Q: What chemical problem does this site on ribosomal protein S18-alanine N-acetyltransferase from Sphingorhabdus sp. pose?

A: A binder has to cover a largely nonpolar helical patch beside a region of mixed aromatic and charged side chains. All structures and outcomes here are computed, with no affinity measured.

Q: The target is MITICKGDARDIASIMPVMNSAFPAEFGEAWTANQCIGALAMSGCHLHIAKIESAVVGFSISRRTLDEEELLLIAVDSNSQNLSVGSQLLKSAVQDSFDNGVTKFFLEVRENNDAFRFYEKHGFEIVGIRPNYYRGADGVQFAARTMAKFSR

The starting 91-residue minibinder, our first reference, is SFLQRYLREVFGTRDPEAVFDLLQRIARRVVGPDHDRDFEEMVEEAKAEVEEFAREQGLSPEQTEALKRFVVETFNAIFGRRGKGKYKYRQ

The two are predicted to dock like this:
């Protein structure tokens, strides 16, 4: 049974194995523990944690600014894929956001990333494009799609 | 709190509440609500805030540089996204 709860800085050590499993170091996408501490201290970031029994199997980090919130990271442990952990994390983060006055929950996803369909399935729609936002391994740049879900 | 205890360990026995307040001030003043700000400009303004704080608190040069690195690393995580940073145009 998956349990989603809000986390805080005390949980940073427990999410780091999931962080490093989900984001290979060679692409520089993973955050360090210090970056997580800094984000939770200064930027209004929100941490949600997914557990199976007592084991952390996923997390999300988002940043709330006035009436908007951006999903910065969402990660699921590689051994817990296909258990709806990502879907439950996303739904919980969006629900908490909208319950607290946010009207637009958004994210950036690389144009060639299959995660687009995952967000589309959860009611996110494309609202913009950021050209040359990501750099690939061969130096080729890629656009990011800005996807958003709106409270109603 | 855990964050205040951690900041005390990293930056000594200086007032950890003041360090936490600095981080909140940087988030409000430097970042603000404008998502179009240039990343390098935000970083330089954040460093300037750290320098002012360091003078006010009497931090050593080593403490000041450690705090700058911490703030820059945090900004990289939140705003420094993969790719070329803040380049914006449409194809």
């Amino acid at each position: 049974m998956i349990t989603i709860c809000k986390g805080d800085a005390r949980d940073i050590a427990s999410i780091m194995p999931v962080m490093n499993s989900a984001f290979p170091a060679e692409f520089g996408e993973a955050w360090t523990a210090n970056q997580c501490i800094g984000a939770l201290a200064m930027s209004g970031c929100h941490l949600h944690i997914a557990k199976i029994e007592s084991a952390v199997v996923g997390f999300s980090i988002s940043r709330r600014t006035l009436d908007e919130e951006e999903l910065l990271l969402i990660a699921v442990d590689s051994n817990s894929q296909n258990l709806s952990v990502g879907s439950q994390l996303l739904k919980s983060a969006v629900q908490d956001s909208f319950d607290n006055g946010v009207t637009k929950f958004f994210l950036e996803v690389r144009e060639n990333n299959d995660a687009f369909r995952f967000y589309e399935k959860h009611g996110f729609e494309i609202v913009g494009i950021r050209p040359n936002y990501y750099r690939g391994a061969d130096g080729v740049q890629f656009a990011a799609r800005t996807m958003a879900k709106f409270s109603r | 709190s855990f964050l205040q205890r951690y900041l005390r360990e990293v930056f000594g026995t200086r007032d950890p509440e003041a360090v936490f307040d600095l981080l909140q001030r940087i988030a409000r003043r430097v970042v603000g609500p404008d998502h179009d700000r240039d990343f390098e400009e935000m970083v330089e303004e954040a460093k300037a805030e750290v320098e002012e704080f360091a003078r006010e608190q009497g931090l050593s040069p080593e403490q000041t540089e450690a705090l700058k690195r911490f703030v820059v690393e945090t900004f990289n995580a939140i705003f420094g996204r993969r790719g070329k940073g803040k380049y914006k145009y449409r194809q």

Binder loop residue Arg81 forms a salt bridge with target Glu70 and touches Tyr133. Does R81K leave predicted affinity intact?

A: Yes, it is predicted intact. Lysine keeps both contacts, probably because it too is long and positive. Only an improvement replaces the reference, so Arg81 stays.

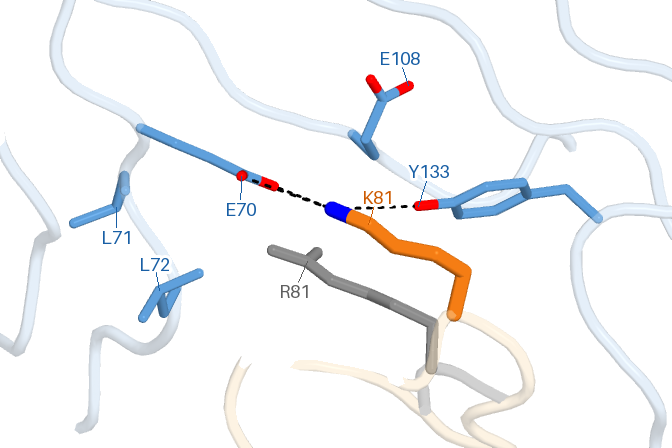
R81K, with the old side chain gray, the new one orange, and target residues including Glu70 and Tyr133 blue. Throughout, dashed lines are the polar contacts of just the one model drawn; the text counts only contacts that most of the models share.

Q: In binder helix 4, Phe70 rests on target Ile37 and Gly38, while Val71 has no stable contact. Would F70K/V71I be preferred over the reference?

A: No, the reference is predicted to bind far better. The variant cannot be placed reliably. Putting charge on a nonpolar patch is a plausible cause, though neither mutation is isolated.

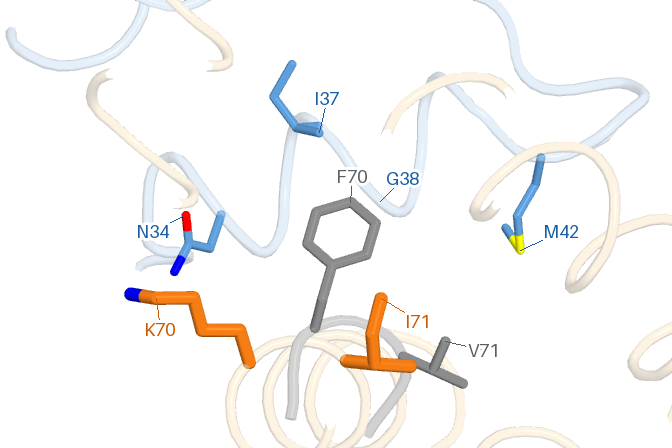
F70K/V71I near target Ile37 and Gly38.

Q: F70H/Y89Q changes that same phenylalanine and binder loop residue Tyr89, which touches target Pro131. Is it a predicted gain, loss or neutral?

A: A large predicted loss, again without a dependable pose. Both variants make position 70 more polar, suggesting it needs a hydrophobic side chain, but Y89Q may contribute.

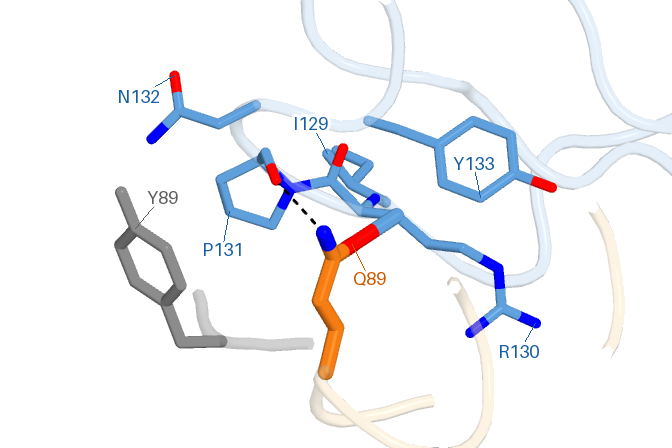
Y89Q near target Pro131 and Tyr133.

Q: Binder loop residue Lys84 grazes target Tyr133 and Arg135. Following K84N, how does modelled binding compare?

A: It is predicted to be comparable. The binder repositions, and Asn84 hydrogen-bonds with target Phe27, Glu29 and Arg110. These bonds may only repay the cost of displacing water.

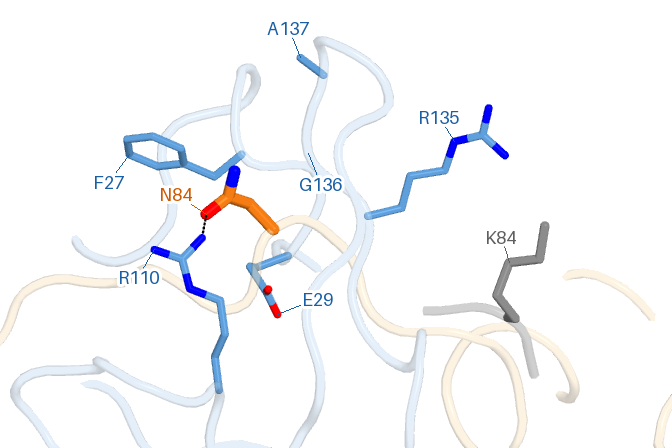
K84N, with the old binder overlaid on the new pose, near target Phe27, Glu29 and Arg110.

Q: Leu23 in binder helix 2 touches target Met42. So if I introduce L23M, does predicted binding go down?

A: No, it is predicted to rise, and L23M joins the reference. In an adjusted pose, Met23 reaches target Gly38 and Ala41 as well as Met42. Its longer, flexible chain probably fits this shallow surface better.

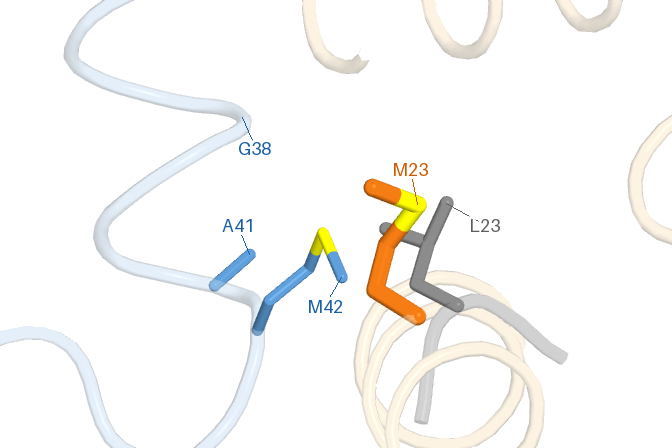
L23M near target Gly38, Ala41 and Met42.

Q: Binder loop residue Tyr87 has no consistent partner. Would Y87I be a stronger or weaker predicted candidate?

A: Neither; it seems equivalent in the prediction. Ile87 meets target Leu107, apparently adding little.

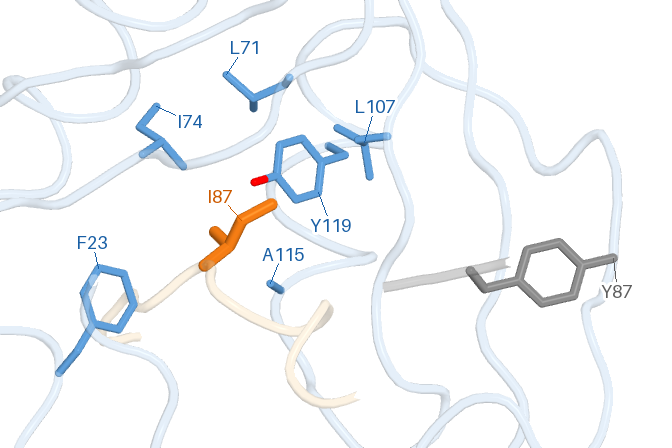
Y87I, overlaid on the new pose, near target Ile74 and Leu107.

Q: In the binder's loops, His35 touches target Thr65 and Phe106, while Lys88 has no regular contact. Does H35R/K88R leave predicted affinity intact?

A: Yes, it is predicted intact, in an altered pose. Arg88 skims target Phe23. Arg35 keeps target Phe106 and pairs with Glu108 but approaches Arg130, so attraction and repulsion may cancel.

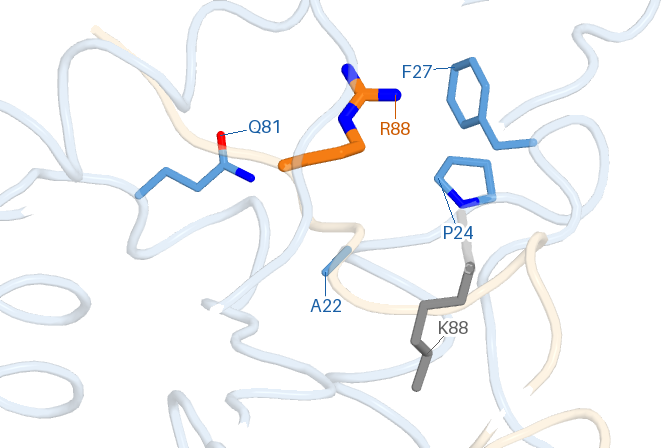
K88R, overlaid on the new pose, near target Ala22 and Phe27.

Q: Phe2 in binder helix 1 lies against target Ala9 and Arg10, and Phe20 in helix 2 against target Ala41. Would F2Y/F20E be preferred?

A: Yes, it is predicted to bind better, and both mutations carry forward. Tyr2 keeps the same partners, Glu20 only brushes Ala41, and as the binder moves, its Gln24 loses a hydrogen bond to that alanine's backbone. These contacts don't explain the gain, and neither mutation can be credited alone.

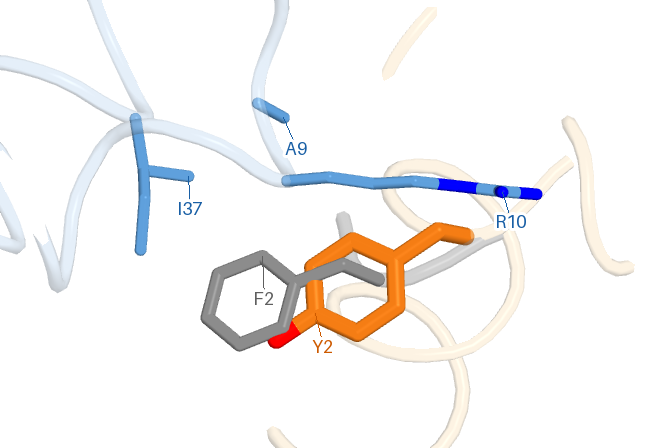
F2Y near target Ala9 and Arg10.

Q: Thr74 in binder helix 4 covers target Gly38, and Arg90 in the binder's tail has no settled contact. How would you label T74S/R90F?

A: A predicted loss. Ser74 still meets Gly38 in a changed pose, and Phe90 finds no lasting partner. Threonine's missing methyl might matter, but so might the tail mutation.

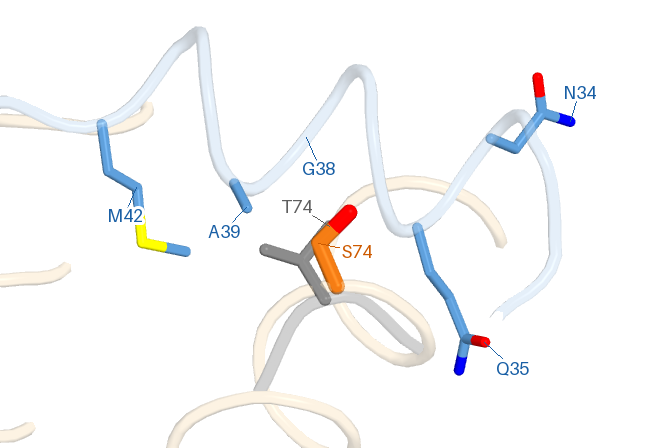
T74S near target Gly38 and Met42.

Q: Binder Arg81 now touches just target Tyr133. Following R81K on this reference, how does modelled binding compare?

A: It is predicted to be similar. The binder moves, but lysine keeps Tyr133, suggesting either long side chain serves.

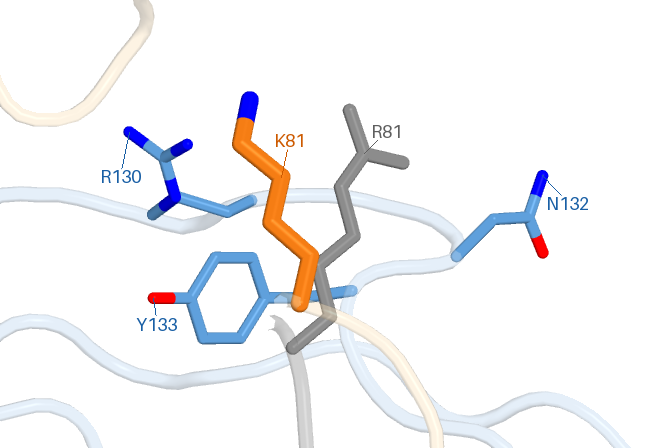
R81K near target Asn132 and Tyr133.

Q: Ala77 in binder helix 4 sits against target Trp31 and Gln35. If I introduce A77Y, does predicted binding go down?

A: Yes, it is predicted to drop sharply, and no trustworthy pose emerges. A tyrosine ring probably cannot fit where the methyl sits.

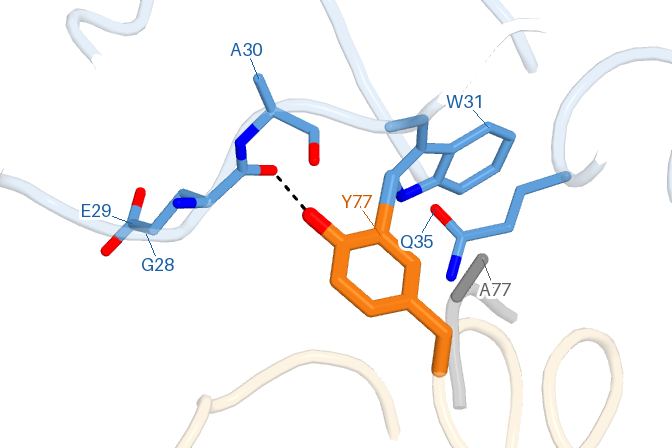
A77Y near target Trp31 and Gln35.

Q: Binder loop residues Arg82 and Arg90 currently lack stable contacts. Would R82H/R90K be a stronger or weaker predicted candidate?

A: Neither; computed binding seems equivalent. After some repositioning, His82 grazes target Arg135 and Lys90 grazes target Gln81 and Asn82, probably too lightly to matter.

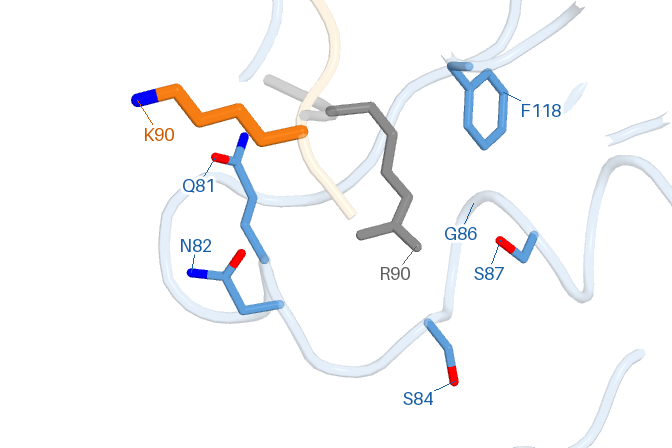
R90K near target Gln81 and Asn82.

Q: Binder Met23 spans target Gly38, Ala41 and Met42. Does M23N leave predicted affinity intact?

A: No, predicted affinity falls steeply. Asn23 hardly reaches Ala41, the binder moves, and its Leu3 loses target Ala9. Methionine's advantage over both leucine and asparagine suggests this position rewards nonpolar reach.

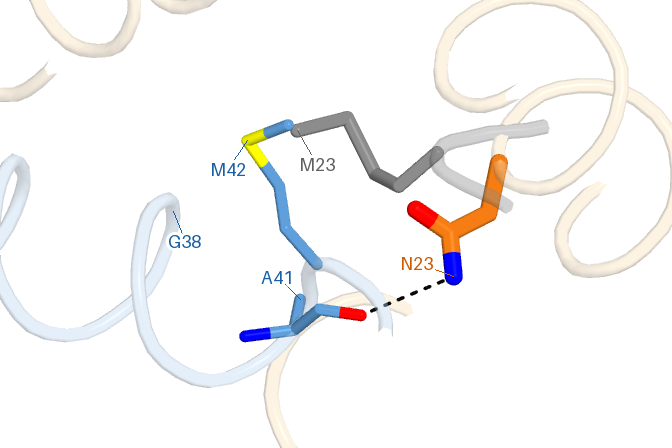
M23N near target Gly38, Ala41 and Met42.

Q: Next door, binder Gln24 lightly touches target Ala41 and Ser43. Would Q24N be preferred?

A: Yes, it is predicted to bind better and becomes the reference. Asn24 contacts target Met42 and hydrogen-bonds to both the backbone and side chain of Ser43, so the shorter amide seems better placed. The pose also changes: binder Met23 loses target Ala41, while binder Lys84 and Lys88 gain target Tyr133 and Phe23, respectively.

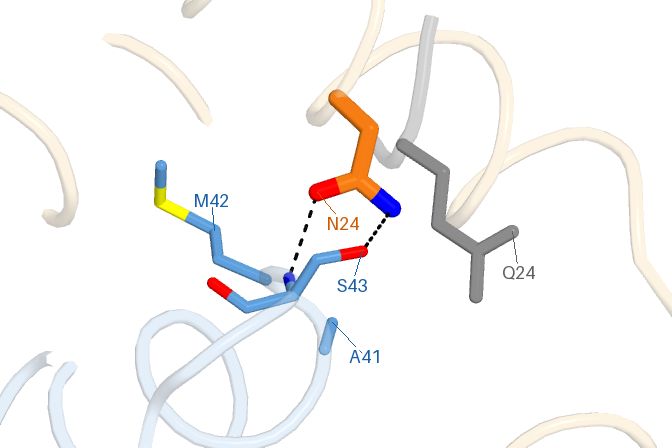
Q24N near target Met42 and Ser43.

Q: Ala18 in binder helix 2 makes no persistent target contact. Is A18I a predicted gain, loss or neutral?

A: A large predicted loss. Ile18 has no target partner either, yet binder Tyr2 trades target Ala9 and Arg10 for Ala13, and binder Leu3 loses Ala9. The added bulk may displace helix 1 from within the binder.

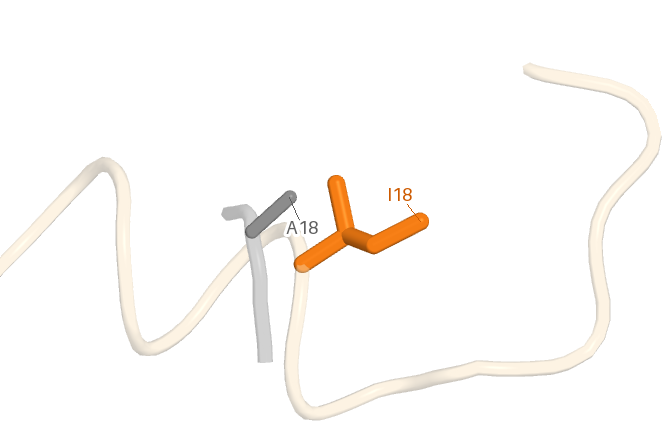
A18I, with no target residue close enough to draw.

Q: Val19 in binder helix 2 also lacks a stable contact, while binder Arg81 touches target Tyr133 and hydrogen-bonds to Asn132's backbone. How does V19L/R81K compare?

A: It is predicted to bind worse. Leu19 gains no partner, Lys81 keeps only glancing contacts, and binder Leu3, Lys84 and Lys88 lose interactions. R81K's earlier neutrality points toward bulk at position 19, though the reference has since changed.

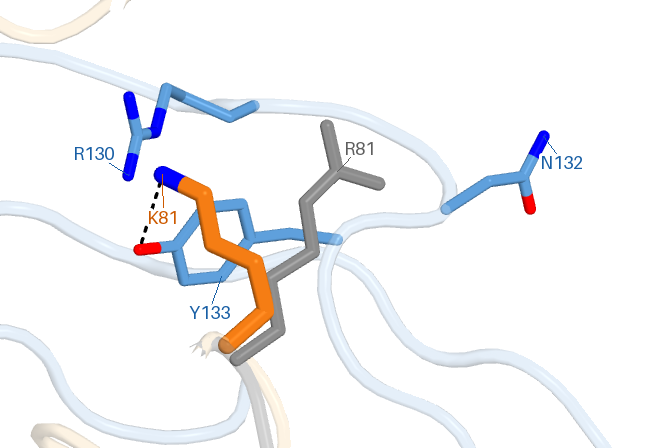
R81K near target Arg130, Asn132 and Tyr133.

Q: Binder Lys88 now lies along target Ala22, Phe23 and Phe27. If I introduce K88R, does predicted binding go down?

A: No, it is predicted to hold steady. In the new pose Arg88 has no firm partner, and binder Lys84 loses its hydrogen bond to target Tyr133. These tail contacts appear dispensable.

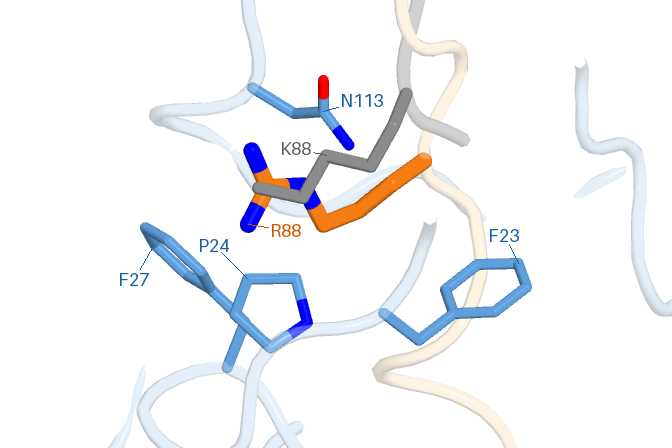
K88R, overlaid on the new pose, near target Phe23 and Phe27.

Q: With binder Arg81 against target Tyr133 and binder Lys88 against those phenylalanines, would R81K/K88R be a stronger or weaker predicted candidate?

A: Neither; the prediction is about level. Lys81 keeps Tyr133, Arg88 reaches target Glu29 and Leu73, and binder Lys84 loses its bonds to target Glu70 and Tyr133. That R81K is tolerated here further implicates V19L in the earlier loss.

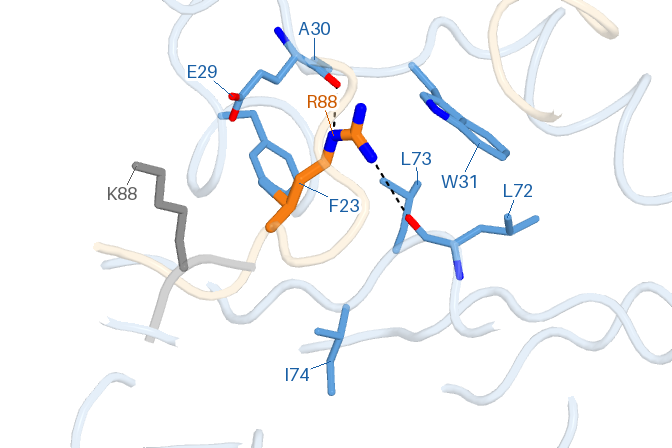
K88R, overlaid on the new pose, near target Glu29 and Leu73.

Q: Which design comes out best across these steps?

A: The one carrying F2Y/F20E/L23M/Q24N, which has a confidently modelled interface and is predicted to bind far better than the start. Its sequence is SYLQRYLREVFGTRDPEAVEDLMNRIARRVVGPDHDRDFEEMVEEAKAEVEEFAREQGLSPEQTEALKRFVVETFNAIFGRRGKGKYKYRQ

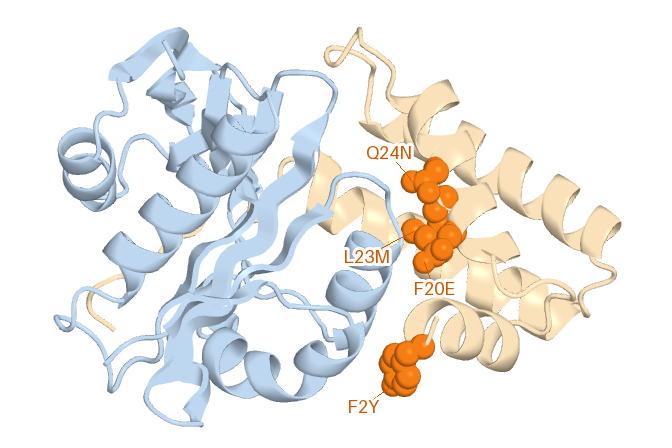
The final complex, with the target pale blue, the binder pale orange and side chains that differ from the start as orange spheres.

Q: What does this target want from a binder?

A: The predictions favor close nonpolar coverage of target Ile37 through Met42. That means a long, flexible methionine at binder position 23 and probably Phe70 and Thr74, with Phe75, Ile78 and Phe79 also surrounding target Met42. At the edges, they favor a short amide at 24 for target Ser43 and a small residue at 77 against target Trp31 and Gln35. Binder Tyr2 and Leu3 cover target Ala9, although Tyr2 is favored only as tested, together with Glu20.

They disfavor a short polar residue at 23, bulk at 77 or 18, and probably polarity at 70 and bulk at 19, even though 18 and 19 lack steady target contacts. New contacts in the binder's tail bring little predicted benefit, so the helical face and the packing behind it come first.